Designing an antibody Fv against ribosomal protein uS19

A lone tryptophan, set in a loop with basic side chains nearby, is the landmark of this site on uS19, a small ribosomal subunit protein from Leptospira biflexa serovar Patoc. All structures and outcomes here are computed predictions, untested by experiment.

The target sequence is: MARSLKKGPFIDDHLMKKITKLNSEGKKTPFKSWSRRSTIYPDMIGHTVMIHNGKAFVPVYVNENMIGHKLGEFAPTRTFKGHGGDKKVAKK

The starting Fv is: VH: EVQLVQSGAEVKKPGSSVKVSCKASGGTDDDYEDSWVRQAPGQGLEWMGVINAEYGGTNYAQKFQGRVTITADESTSTAYMELSSLRSEDTAVYYCARELLTEEHLAYWGQGTLVTVSS VL: NFMLTQPHSVSESPGKTVTISCTRSSGSIGLFDVQWYQQRPGSAPTTVIYEDKKRPSGVPDRFSGSIDSSSNSASLTISGLKTEDEADYYCQSYDGSPFDAVFGGGTKLTVL

Backbone model:
Amino acid sequence: MARSLKKGPFIDDHLMKKITKLNSEGKKTPFKSWSRRSTIYPDMIGHTVMIHNGKAFVPVYVNENMIGHKLGEFAPTRTFKGHGGDKKVAKK
Amino acid sequence: EVQLVQSGAEVKKPGSSVKVSCKASGGTDDDYEDSWVRQAPGQGLEWMGVINAEYGGTNYAQKFQGRVTITADESTSTAYMELSSLRSEDTAVYYCARELLTEEHLAYWGQGTLVTVSS
Amino acid sequence: NFMLTQPHSVSESPGKTVTISCTRSSGSIGLFDVQWYQQRPGSAPTTVIYEDKKRPSGVPDRFSGSIDSSSNSASLTISGLKTEDEADYYCQSYDGSPFDAVFGGGTKLTVL
């Protein structure tokens, strides 16, 4: 397989750059990211990423059990106030 | 280098709405977000909200929640800020400003748009 | 909810050094990055410091930023003052939720 085809799971460059910088500085300062689609890498463990859930940035503290998942999985886009799409509500 | 050019000055009556445009040119491949910041005459800077056009998401300052809508049209490289239920206190210069996601600061600013709200 | 408090004005002579403070009312100043913006009359703001102490390309090294955890404040220091430094200066940081940007009230620097 070509190296480009086996590069690894997707991660936005600006996210990896920010994580690399914080790690090199020994900092765990929370930061925001729009990158719901990025895969959680081991480099992110111990960081707090403020991920947009479609309405607001919510804190996502990264631990080892999250590696390989997408950041967006931990900031769901469905809001509590939305009754649409709820199967129990729709039966009424 | 990015240049941001805003629509012209507007005079509005209380209770109406205004929609200011911000057209980008000379862009780069870098990911970005656009903020809207206003400045009342003789006053300081006040952040209103942000949009990431590629993501399609927004975040609004609490003070403007429910009155401000920020949108973007990638096909024309133009962002918009609409403020409704205008009051005299909304008289200000409205700026669009762009942050590159690899650097956390507002690197590019539009020229500003004066919105005057008077009866 | 928090505020960034700056002095309303400061003044100093050309060639001297001035420090503009930015005090955070709640939460730690060191937890979130601080930016500093310069605004000359009739112009849009420009960045002079970001991420507490970094300078964008083209900003002279006589501009510096610092953080003081004991007073919960950030500072912009301008050494070797020039008449062209006369402007309004704004600090800016973030709240922790929902991560909104917040500007300080601004400081008018007069170079006498």

Numbering is sequential along each chain. Binder residues are marked HC (heavy chain) or LC (light chain), and unmarked residues belong to the target.

In the starting model, the heavy chain gathers around Trp34 and His14, while the light chain covers Pro30 and a hydrophobic patch formed by Phe31, Met50 and Phe57. Binder carboxylates pair with Lys18, Lys21, Lys27, Lys32 and Arg37. Each mutant is built on the current lead and compared with it.

1. The mutant combines LC S28K, P98T and A101S. LC Pro98, in CDR-L3, grazes Ala56 and Phe57, and neither serine has a steady target contact. Its predicted binding slightly outperforms that of the starting design, so it becomes the current lead. LC Thr98 only brushes Phe57, and the other new residues find no lasting partner. The contacts neither explain the gain nor single out a change.

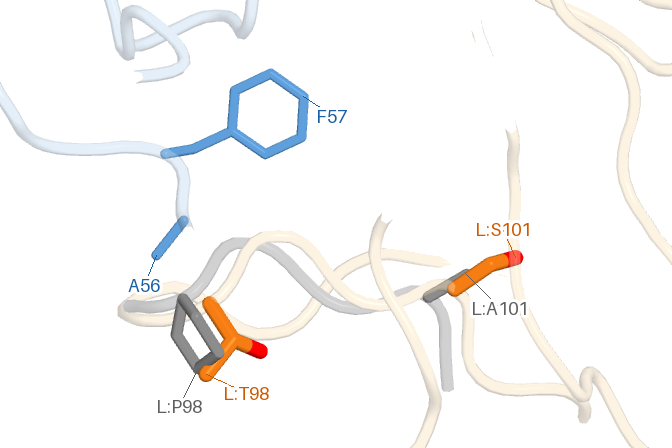
LC P98T and A101S are shown with target Ala56 and Phe57, with old side chains gray, new ones orange and target residues blue. Dashes in these pictures mark polar contacts in a single prediction; the text follows the consensus of the predictions, so the two can differ.

2. HC D31H replaces a CDR-H1 aspartate that rests against His14, close to the like charge of Asp12. The modelled interaction is essentially unaffected, and the current lead stays. The histidine keeps the His14 contact and removes the charge conflict, which suggests that the repulsion costs little.

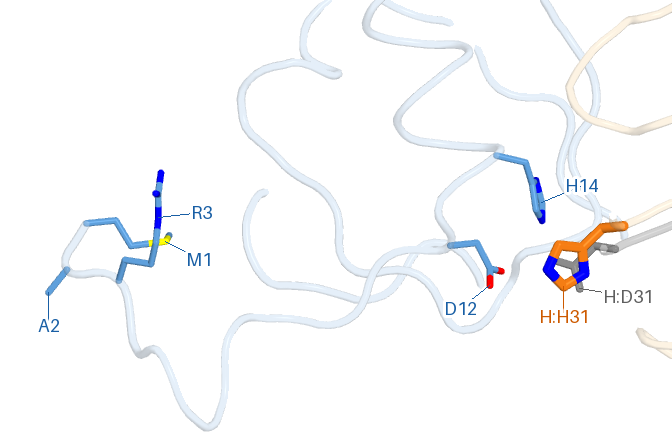
HC D31H is shown with target Asp12, His14 and the target's N-terminal residues.

3. HC E104W changes a CDR-H3 glutamate that lies along Lys18 and forms a salt bridge with it. The change slightly weakens predicted binding and is dropped. The indole reaches Lys18, Phe31 and Lys32, but the ion pair is gone and HC Thr102 leaves His14. Either the lost charge or the strain of fitting a large ring could be responsible.

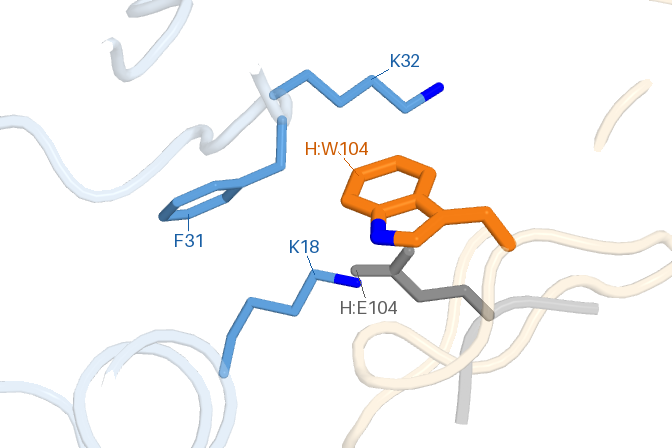
HC E104W is shown with target Lys18, Phe31 and Lys32.

4. HC D31V, HC E54W and LC F99I come together. HC Asp31 lies against His14, HC Glu54 pairs with Arg37, and LC Phe99 sits on Phe31, Lys32 and Met50. This mutant is expected to grip the target more loosely than the current lead does, and is set aside. HC Val31 retains His14, HC Trp54 merely skims Arg37, and LC Ile99 trades Phe31 for Phe57. HC Leu101 and HC Thr102 also lose His14. The broken Arg37 salt bridge is a plausible cause, but the changes cannot be separated.

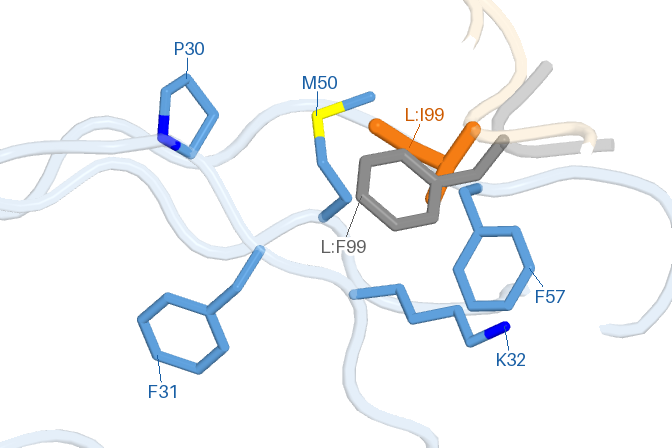
LC F99I is shown with target Pro30, Phe31, Lys32, Met50 and Phe57.

5. LC T98W replaces the threonine that brushes Phe57. Binding, as far as the prediction can tell, is unchanged, so the threonine stays. The tryptophan makes only glancing contact with Phe57 and Lys92, while HC Tyr55 exchanges Asp12 and Ser35 for Arg36 and His52. LC position 98 seems too peripheral to bury a large ring usefully.

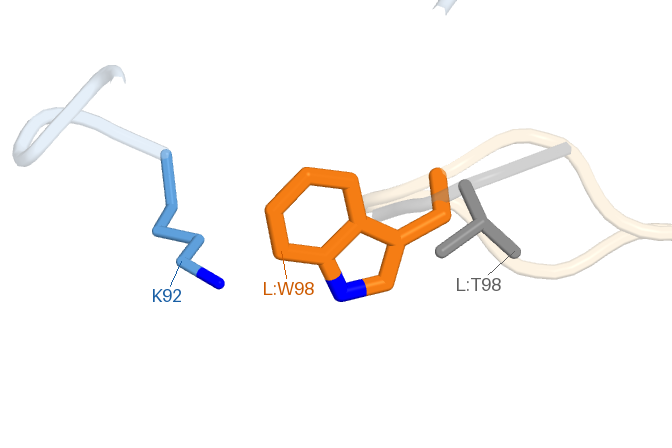
LC T98W is shown with target Lys92.

6. HC E33W changes the CDR-H1 glutamate that pairs with Lys32 and hydrogen-bonds to Trp34. The mutant's computed binding parallels that of the current lead, and it is not kept. The new ring lies across Lys32, Ser33 and Trp34, and CDR-H2 picks up the target's C-terminal tail, while LC Glu51 loses its bridge to Lys21. Added packing may roughly repay the lost polar contacts.

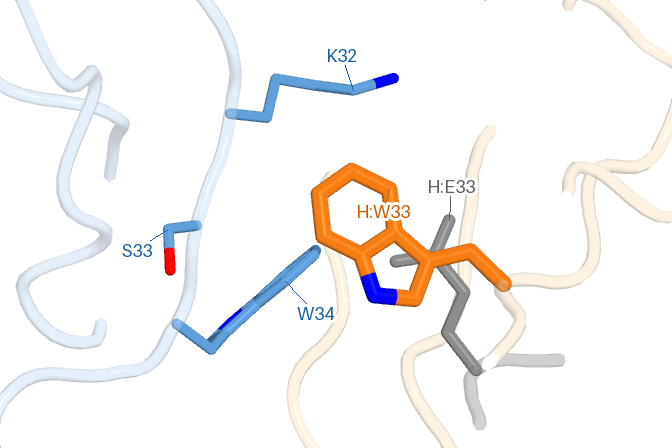
HC E33W is shown with target Lys32, Ser33 and Trp34.

7. HC T102Q lengthens a CDR-H3 residue that leans on His14 and Lys17 in the target helix. The predicted interaction neither benefits nor suffers, and the current lead stands. The glutamine keeps Lys17 and hydrogen-bonds to the backbone of His14 and Lys18, while its own backbone bonds to Lys18 and Lys21. Salt bridges form elsewhere, but HC Thr58 loses its backbone bond to His52. The new polar contacts probably gain little over the bonds to water that they replace.

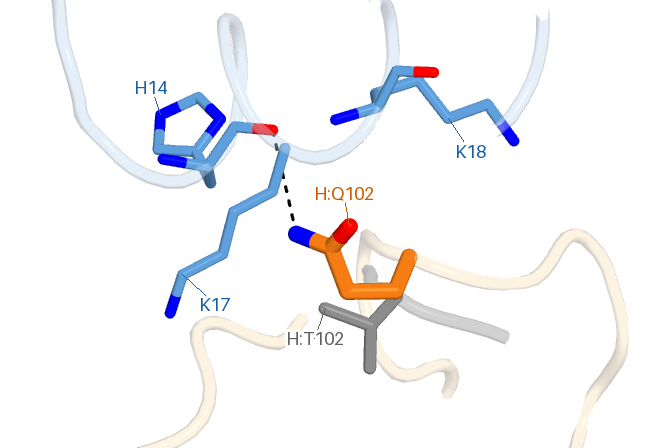
HC T102Q is shown with target His14, Lys17 and Lys18, with the old binder laid onto the new pose.

8. HC Y55E replaces a CDR-H2 tyrosine that hydrogen-bonds to Asp12 and Arg37 and lies against Trp34 and Ser35. The change slightly weakens modelled binding and is discarded. The glutamate keeps Trp34 and forms a salt bridge with Arg37, but gives up Ser35 and brings a negative charge close to Asp12. A neutral ring that can donate a hydrogen bond probably suits this mixed-charge spot better.

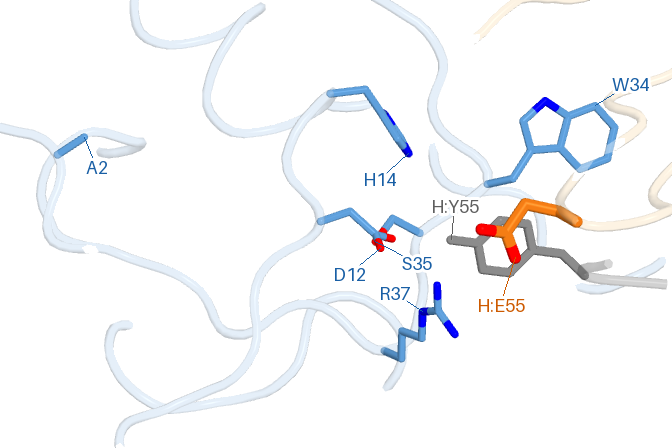
HC Y55E is shown with target Asp12, His14, Trp34, Ser35 and Arg37.

9. LC F99V shrinks the CDR-L3 side chain that sits on Phe31, Lys32 and Met50. With this change, the binder is expected to grip the target more tightly, and the mutant becomes the current lead. Valine keeps those partners and adds Phe57. In CDR-L1, the backbones of LC Gly30 and LC Leu31 now hydrogen-bond to Lys27 and Thr29, respectively. The smaller side chain may let the light chain settle closer. Isoleucine appeared here only alongside other changes, so mutant 4 does not contradict that reading.

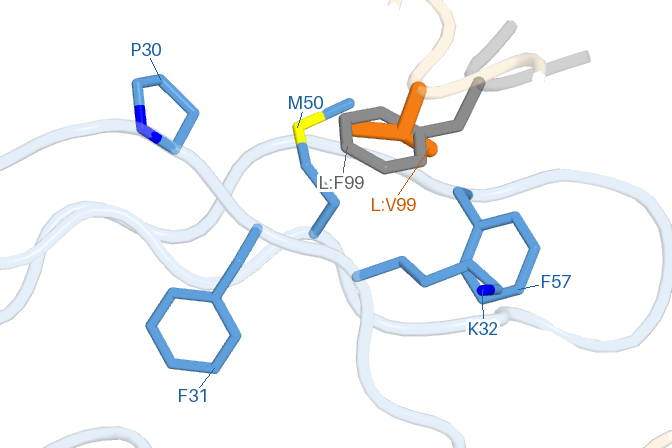
LC F99V is shown with target Pro30, Phe31, Lys32, Met50 and Phe57.

10. HC E104D shortens the glutamate that lies along Lys18 and pairs with its charge. The tentative reading is that predicted binding is unchanged, and the glutamate stays. Aspartate keeps the salt bridge without the packing, and the pose shifts. HC Tyr55 gains a hydrogen bond to His14, while HC Val50 and HC Leu101 come off Trp34. These gains and losses apparently cancel.

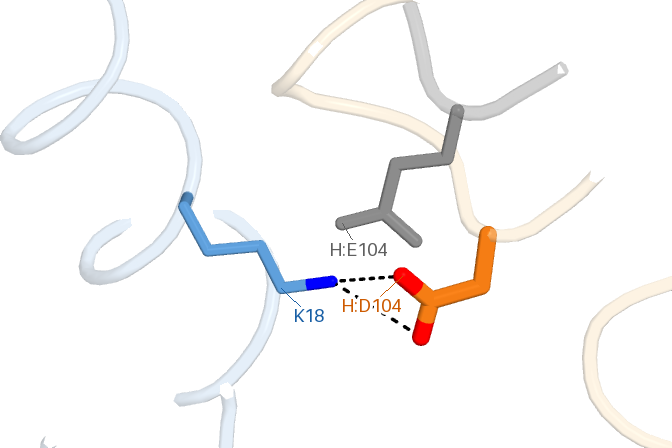
HC E104D is shown with target Lys18.

11. HC E33D shortens the glutamate that engages Lys32 and Trp34. In predicted binding the mutant outperforms the current lead, and takes its place. Aspartate preserves the salt bridge and hydrogen bond and also nestles against Trp34. The pose shifts, with HC Tyr55 bonding to His14, HC Glu99 pairing with Lys32, and HC Leu101 leaving Trp34. The likely advantage is close packing with the polar contacts intact, whereas tryptophan here exchanged one for the other.

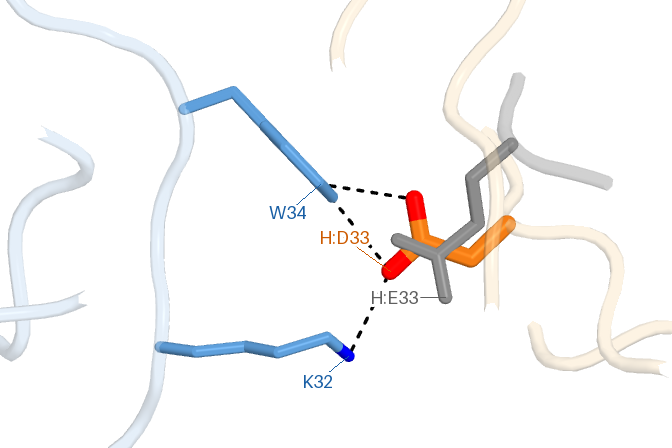
HC E33D is shown with target Lys32 and Trp34.

12. HC E104P removes the carboxylate that pairs with Lys18. The computed interaction is largely unaffected, and the change is not carried forward. Proline only grazes Lys18 and Lys21, while LC Glu51 gains a salt bridge to Lys27. The Lys18 bridge therefore looks dispensable or replaceable, making bulk the likelier problem in mutant 3.

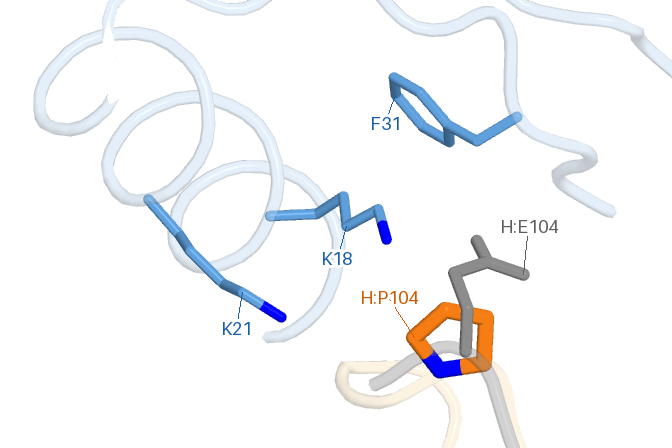
HC E104P is shown with target Lys18, Lys21 and Phe31.

13. HC L101R replaces the CDR-H3 leucine resting on His14. The change weakens predicted binding, so the leucine stays. Arginine still lies against His14 and adds a hydrogen bond to it, while LC Val99 loses Lys32. The contacts alone hardly explain the drop, but partly burying a positive charge against this lysine-rich surface may be costly.

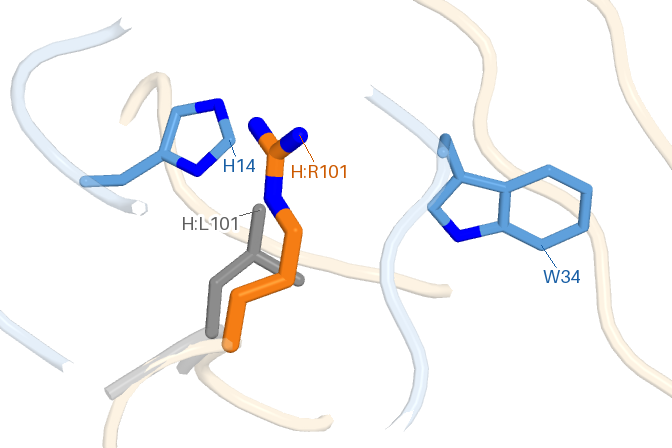
HC L101R is shown with target His14 and Trp34.

14. The mutant combines HC Y55F, HC E104A and LC D33N. HC Tyr55 hydrogen-bonds to Asp12 and His14, HC Glu104 pairs with Lys18, and LC Asp33 pairs with Lys27. The binder is expected to hold the target more loosely than the current lead does, and none of the changes is kept. All those polar links disappear, although HC Phe55 still fits against His14, Trp34 and Ser35 and reaches Arg37. LC Asn33 only brushes Thr29, and LC Leu31 leaves Pro30. Since HC position 104 tolerates proline, suspicion falls on the lost hydroxyl or the Lys27 bridge, though neither is tested alone.

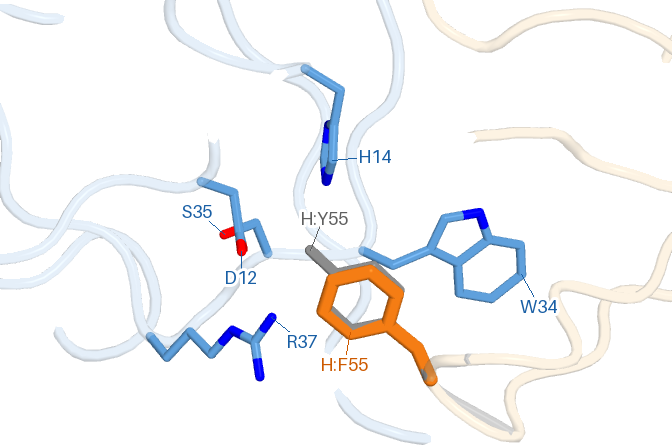
HC Y55F is shown with target Asp12, His14, Trp34, Ser35 and Arg37.

The best design overall is mutant 11, carrying HC E33D with LC S28K, P98T, F99V and A101S. Its predicted binding is far better than that of the starting Fv, and its interface is modelled with confidence.

Its sequence is: VH: EVQLVQSGAEVKKPGSSVKVSCKASGGTDDDYDDSWVRQAPGQGLEWMGVINAEYGGTNYAQKFQGRVTITADESTSTAYMELSSLRSEDTAVYYCARELLTEEHLAYWGQGTLVTVSS VL: NFMLTQPHSVSESPGKTVTISCTRSSGKIGLFDVQWYQQRPGSAPTTVIYEDKKRPSGVPDRFSGSIDSSSNSASLTISGLKTEDEADYYCQSYDGSTVDSVFGGGTKLTVL

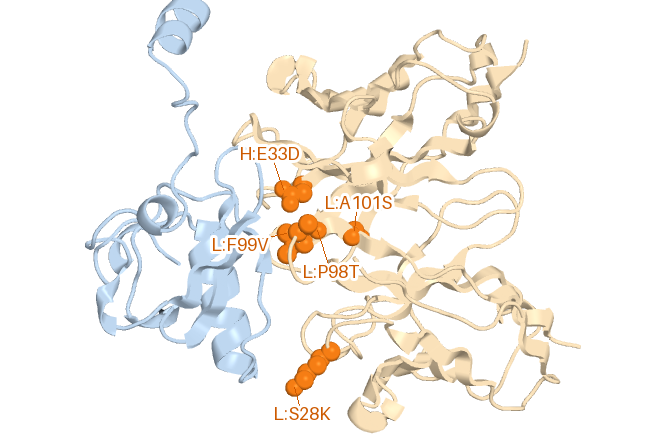
The whole final complex is shown with the target pale blue, the binder pale orange and the side chains that differ from the start as orange spheres.

The predictions favor a binder that fits closely around Lys32, Trp34 and the neighboring hydrophobic patch. The clearest preferences are for compact side chains: aspartate at HC 33 to engage Lys32 and Trp34, and valine at LC 99 against Lys32, Met50 and Phe57. Around His14, they favor leucine over arginine at HC 101 and, slightly, tyrosine over glutamate at HC 55. The carboxylates of HC Glu54 and LC Asp33, facing Arg37 and Lys27, look worth keeping, although that evidence comes only from combined changes.

HC 31, HC 102, HC 104 and LC 98 each tolerate some substitution, and extra contacts alone do not assure a predicted gain. The models argue against a positive charge at HC 101, an acid at HC 55 beside Asp12, and a bulky ring at HC 104.